The surface covered by the binder on this Photobacterium tautomerase consisted of the edge of the target's N-terminal β-strand and the largely hydrophobic face of the helix beside it. All structures and binding outcomes described here were computed predictions, and none was measured experimentally.

Target sequence: MPIVNIQYIDSITDHQKRQVIEQVTEVMVKVLNKKPESTYIVLQQIETENWGVNGQTVSDRRNNN

Starting minibinder, 81 residues: DNDDENDVAIEIEIEYDEDGEEYIPIIGINKNGKAIYASLKRGDEFKELDVSKLKAKVSKDDIAKVIVKHTKLALEEVKKQ

Folding the sequences together gives this model.
């Protein structure tokens, strides 16, 4: 069962979410010959406090120049 | 300043092979809509992909197109392996 996990920081509109889900599914079908009915797309917005790099949140990295 | 260029703002992971026999791509994209890392994973093997192969001609303000075009480019690179 293919799954595409997409985490992103900047919010996107509901229309853009539909666009991503529709078009990424189409890519999976056309490039990998997957069945759309068993292709999963997960979109998850991540607040900068919840994304860590090198032991720091993105929020701290942006504030600690 | 250039810290944002090195920080991932979007990560895409495509998990389509449970048996670990094909490469699966993991792509990080910065706030400017440019790929800054890409890894191909097969079982325990990791290979870095040259991010210059993932150049999508798309406005950074169109985040949906950034995601879709990078997904397609990454999968096309997987098929070359």
């Amino acid at each position: 069962m293919p799954i595409v996990n997409i985490q992103y920081i900047d919010s996107i509109t509901d229309h853009q979410k539909r666009q991503v889900i529709e078009q990424v599914t189409e890519v999976m079908v056309k490039v990998l010959n997957k069945k759309p009915e068993s292709t999963y797309i997960v979109l998850q917005q991540i607040e900068t406090e919840n994304w860590g790099v090198n032991g720091q949140t993105v929020s701290d990295r942006r504030n600690n120049n | 300043d250039n810290d944002d260029e090195n920080d991932v703002a979007i990560e895409i992971e495509i998990e389509y092979d449970e048996d670990g026999e094909e490469y699966i791509p993991i792509i990080g994209i910065n706030k400017n809509g440019k790929a800054i890392y890409a890894s191909l994973k097969r079982g325990d093997e990791f290979k870095e992909l040259d991010v210059s192969k993932l150049k999508a001609k798309v406005s950074k303000d169109d985040i949906a197109k950034v995601i879709v075009k990078h997904t397609k480019l990454a999968l096309e690179e997987v098929k070359k392996q």

The binder's first strand paired with the target's through backbone hydrogen bonds from binder Ala9, Glu11, Glu13 and Glu15. Binder Ile12, Ile14 and Tyr16 added side-chain packing, while a binder helix lay along the target helix. Each variant carried substitutions in the parent sequence, meaning the best binder so far, and was compared with it.

With I10W, K31T and V68L, the modelled interaction became much weaker. Binder Trp10 pressed against target Ile6, Tyr8 and Ile12, where isoleucine had only grazed the surface, and Thr31 gave up packing on target Arg62. Binder Ala64 and Lys79 also lost packing, suggesting that the bulky indole displaced the helix.

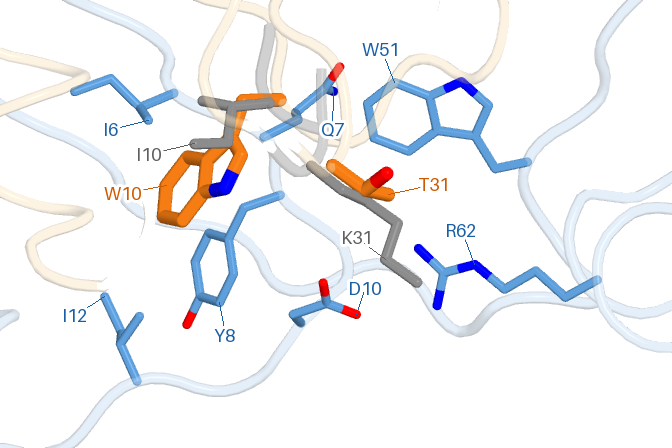
I10W and K31T, with old side chains gray and new ones orange, near target Ile6, Tyr8, Ile12 and Arg62 in blue. Only one of the repeated predictions is pictured each time, with dashes for its possible hydrogen bonds; the text counts only contacts that most of the models share.

E18W, V68E and T71Y came out far behind in the prediction. Binder Trp18 found no steady partner, residue 68 moved from target Gln23 to Val27 and Val31, and binder Tyr71 reached target Leu32 as Tyr16 lost it. Placing a carboxylate against two valines may have been costly.

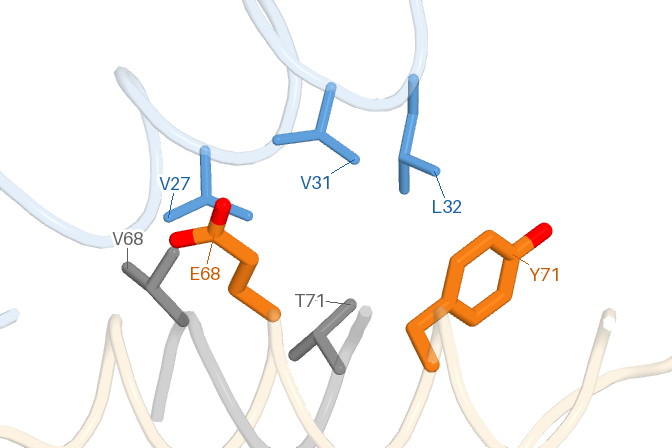
V68E and T71Y near target Val27, Val31 and Leu32, with the old binder superposed on the new pose.

A9Q and E11N caused a large predicted loss. These positions had paired with the backbone of target Ile9 and Gln7, but the variant could not be placed reliably. Asparagine's low strand propensity offered one possible reason.

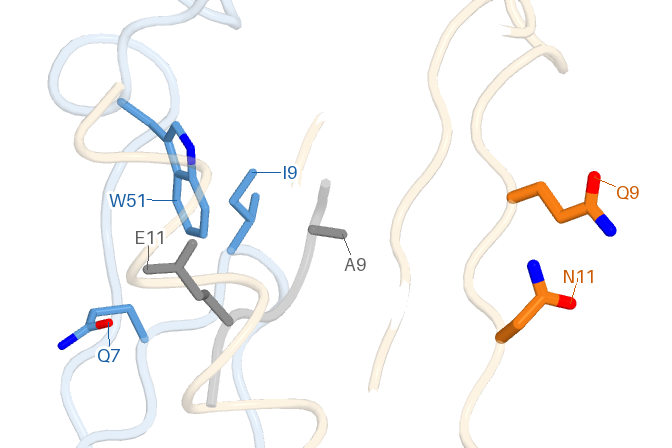
A9Q and E11N overlaid on the earlier pose, beside target Gln7, Ile9 and Trp51.

The E15M and V68M variant fell far behind in the prediction. The original residues had bonded to the backbone of target Ile3 and rested on target Gln23, respectively. No dependable pose emerged, leaving the loss unexplained.

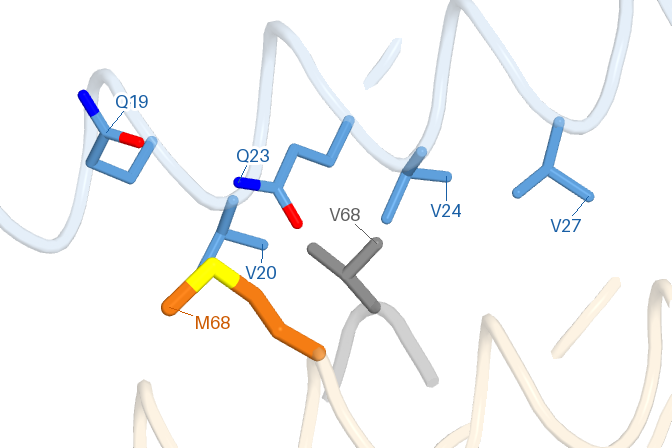
V68M among target Val20, Gln23 and Val27.

A9L with E13L greatly weakened the modelled interaction. Binder Leu13 kept the backbone bond to target Asn5, whereas Leu9 exchanged the bond to target Ile9 for packing. Hydrophobic contact was perhaps a poor replacement for strand pairing.

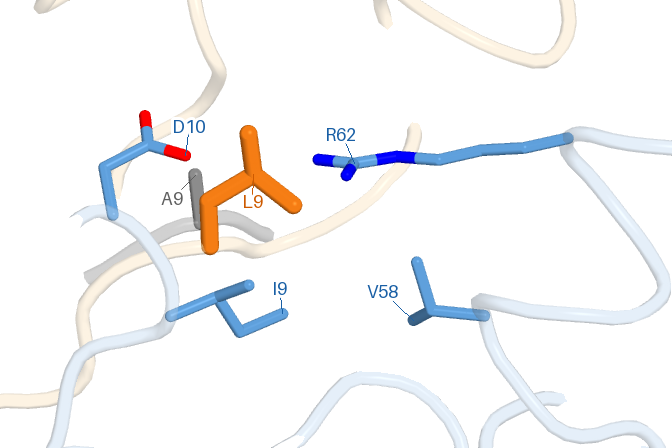
A9L beside target Ile9, Asp10, Val58 and Arg62.

For L75F and K79F, the predicted loss was large. Both helix positions left target Val31, and the lysine's hydrogen bond to its backbone disappeared. Both rings instead met target Leu32, possibly crowding out binder Tyr16, which lost that contact.

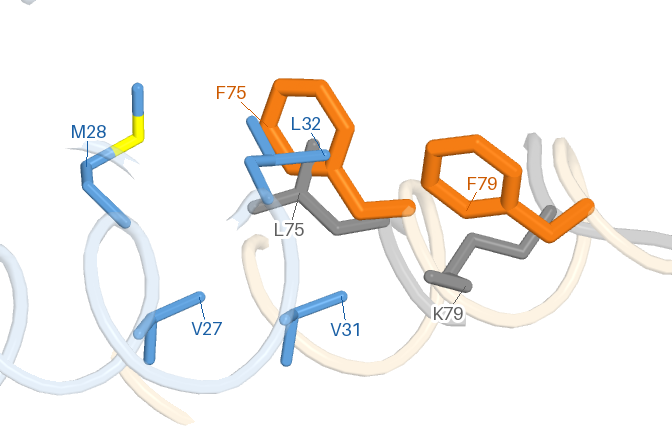
L75F and K79F facing target Met28, Val31 and Leu32.

Combining E15M, A64V and I67W made the modelled interaction much weaker. Binder Ala64 had sat against target Gln16, and Ile67 against target Ile6 and Val20. Larger side chains may not have fitted there, although the variant's placement was too uncertain to tell.

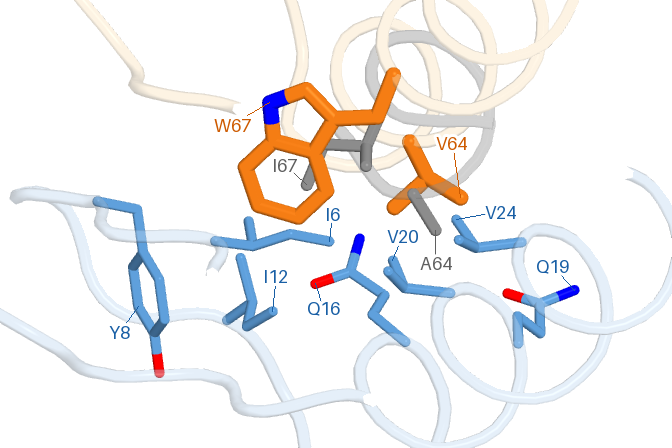
I67W and A64V near target Ile6, Gln16 and Val20.

I10Y, I14L and K72N came out behind in the prediction. Binder Tyr10 gained packing on target Tyr8, Leu14 still met target Val4 and Met28, and Asn72 still met target Val27. These largely preserved contacts did not account for the loss.

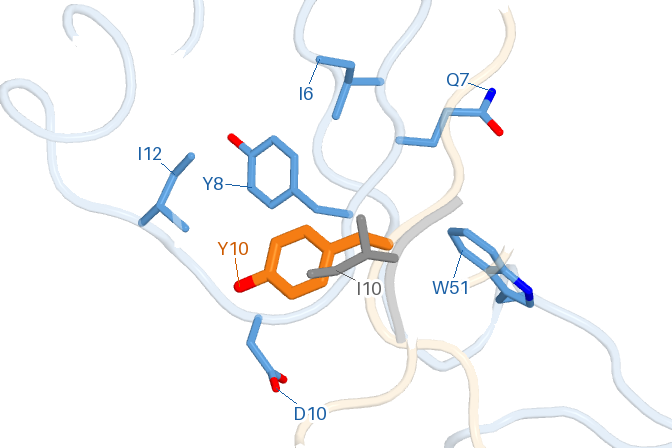
I10Y beside target Ile6, Tyr8 and Ile12.

A large predicted loss followed I10D, K31Y and I63T. The binder adopted a different pose, with its residue 31 moving from target Arg62 to Met28 and Leu32. Binder Thr63 retained target Ile12, but binder Asp10 had no steady partner. A charge at this formerly hydrophobic strand position may have disfavored the original arrangement.

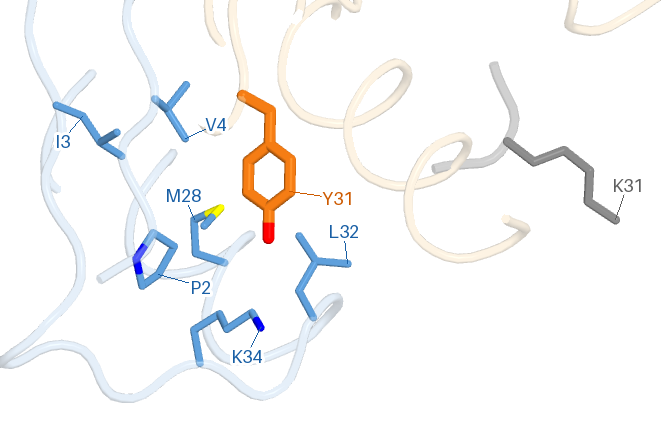
K31Y near target Met28 and Leu32, with the old binder superposed on the new pose.

A9N and Y16I left the modelled interaction far weaker, with no reliable pose. Binder Tyr16 had spanned target Pro2, Leu32 and Lys34, a reach that isoleucine probably lacked, and Asn9 may have loosened the other end of the strand.

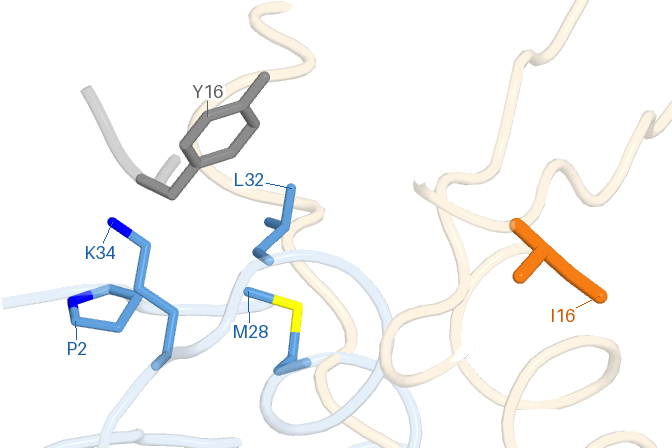
Y16I overlaid on the earlier pose, near target Pro2, Leu32 and Lys34.

The prediction put E15F with Y16P far behind the parent sequence and yielded no trustworthy complex. Proline lacks an amide hydrogen and fits strands poorly, so besides removing the aromatic ring it plausibly disturbed the adjacent pairing with target Ile3.

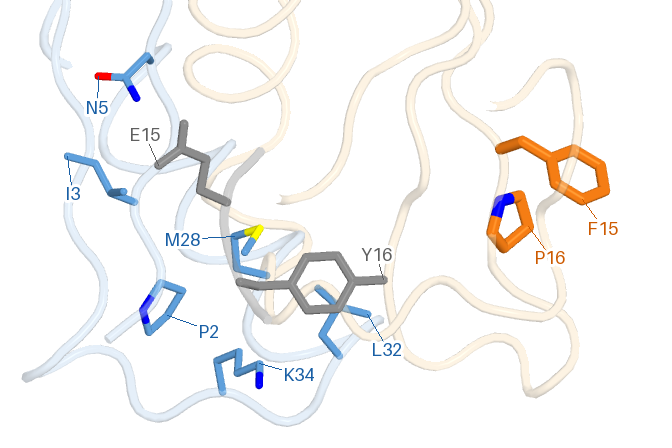
E15F and Y16P overlaid on the earlier pose, near target Pro2, Ile3 and Leu32.

A64E and L75H produced a large predicted loss, and the binder's position became uncertain. Binder Leu75 had covered target Val31 and Leu32, a nonpolar patch likely to suit histidine less well, while glutamate added bulk and charge opposite target Gln16.

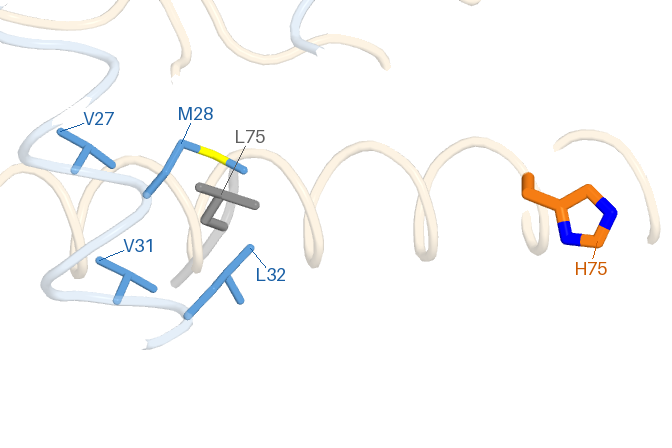
L75H overlaid on the earlier pose, facing target Val31 and Leu32.

With I10N and E13Y, the modelled interaction weakened sharply and no pose was convincing. Binder Glu13 had paired with target Asn5, whereas Ile10 had only brushed the target. Every variant replacing Ile10 lost ground, hinting at a role in supporting the binder's strand, though it was never changed alone.

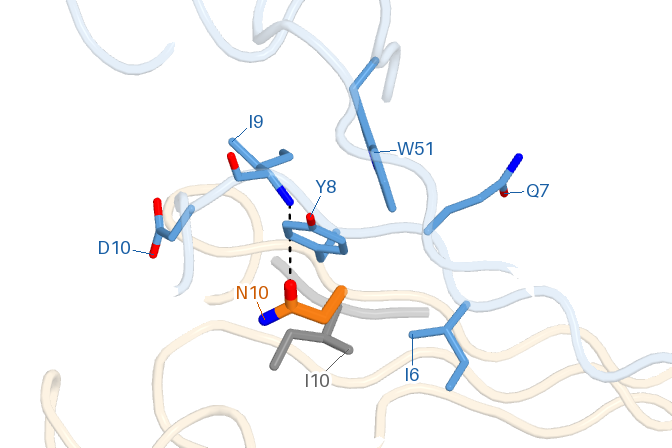
I10N beside target Ile6, Gln7, Tyr8 and Trp51.

V8N, I67V and L75F finished far behind in the prediction. Binder Asn8 stayed on target Trp51, but the shorter Val67 no longer reached target Val20. As in the earlier L75F variant, the ring met target Met28 and Leu32 while binder Tyr16 lost Leu32, again consistent with crowding.

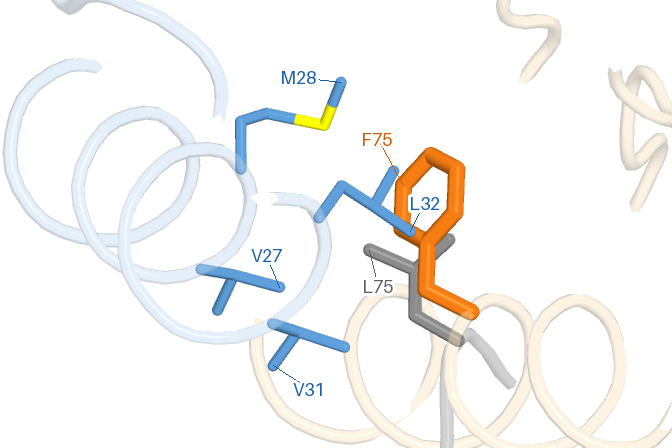
L75F among target Val27, Met28, Val31 and Leu32.

With V8A and E11Y, the modelled interaction became stronger, and both substitutions entered the parent sequence. Binder Tyr11 kept the backbone bond to target Gln7 and the contact with Trp51, and now also packed against Gln7. Binder Ala8 largely withdrew from target Trp51, and binder Asp4 gained a salt bridge to target Arg62. Tyrosine favors strands and offers a broad packing face, which may have helped, but neither substitution was tested alone.

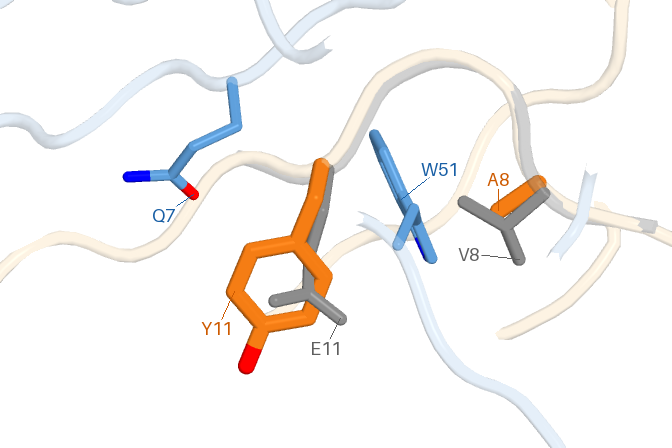
E11Y and V8A beside target Gln7 and Trp51.

D7E, I63P and T71I left the prediction essentially unchanged and were not adopted. Binder Glu7 kept the salt bridge to target Arg61 and added Val58, Pro63 touched target Gln16 as well as Ile12, and Ile71 settled on target Val24. These additions may have been offset by the loss of binder Tyr11's packing on target Gln7 and of salt bridges to target Arg62 and Lys34.

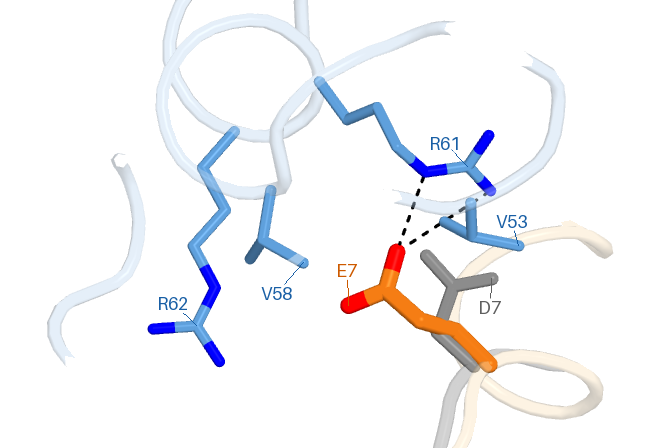
D7E near target Val58, Arg61 and Arg62.

I26T, K31A and I63P gave a predicted gain, and this variant became the parent sequence. Alanine at binder position 31 removed a positive charge close to target Arg62, Pro63 again met target Ile12 and Gln16, and position 26 remained without steady target contact. Binder Asp17 exchanged a hydrogen bond to target Met1 for one to Lys34, while the Arg62 salt bridge and Gln7 packing lapsed. Because I63P had also appeared in the neutral variant, relief of charge repulsion was a plausible but unproven explanation.

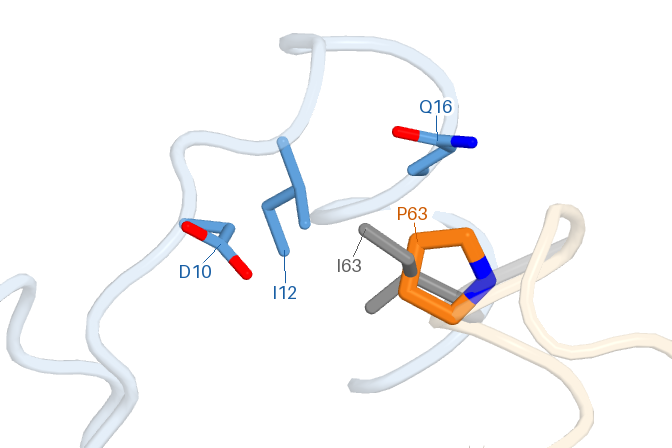
I63P beside target Asp10, Ile12 and Gln16.

I12Y, K72I and K79V brought a large predicted loss, with no credible placement. Binder Ile12 had rested on target Ile6, where tyrosine may have been too large. Binder Lys72 had lain on target Val27, and valine could not reproduce Lys79's side-chain hydrogen bond to target Val31.

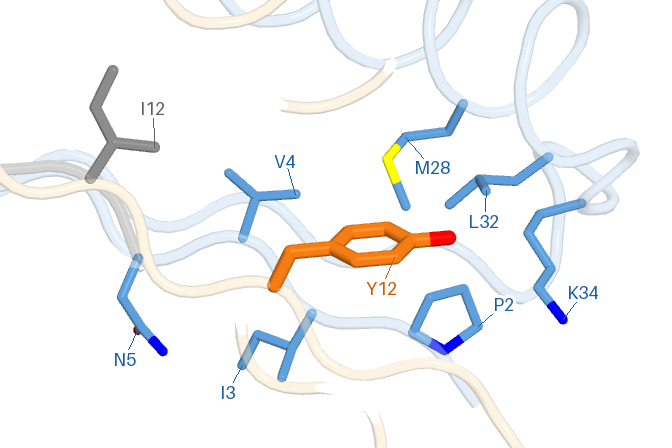
I12Y overlaid on the earlier pose, near target Val4, Asn5 and Met28.

The best design overall carried V8A, E11Y, I26T, K31A and I63P. It came out far ahead of the starting binder in the prediction, with a confidently modelled interface.

Final sequence: DNDDENDAAIYIEIEYDEDGEEYIPTIGINANGKAIYASLKRGDEFKELDVSKLKAKVSKDDPAKVIVKHTKLALEEVKKQ

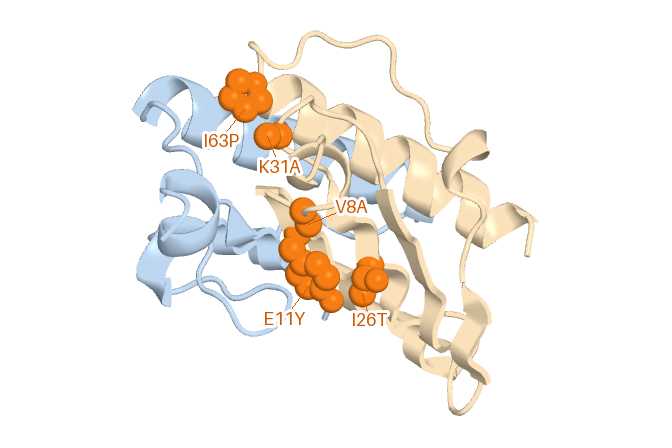
The final complex, with the target pale blue, the binder pale orange and side chains that differ from the start as orange spheres.

Taken together, the predictions favored an intact binder strand, with positions 9, 11, 13 and 15 paired to target Ile9, Gln7, Asn5 and Ile3. The preferred strand had alanine at 9, isoleucines at 10, 12 and 14, Tyr11 against target Trp51, and Tyr16 across target Pro2, Leu32 and Lys34. On the binder helix, they favored compact residues at 63 and 64, aliphatic side chains at 67, 68 and 75, and a hydrogen-bond donor at 79. Near target Arg61 and Arg62, an acidic binder residue 7 and a small, uncharged residue 31 fared best. The predictions disfavored variants with poor strand formers in the paired segment, aromatic bulk at binder positions 10, 12, 67 or 75, or added polarity against the target's hydrophobic helix face. Since substitutions always came in combination, each single-position preference remained an inference.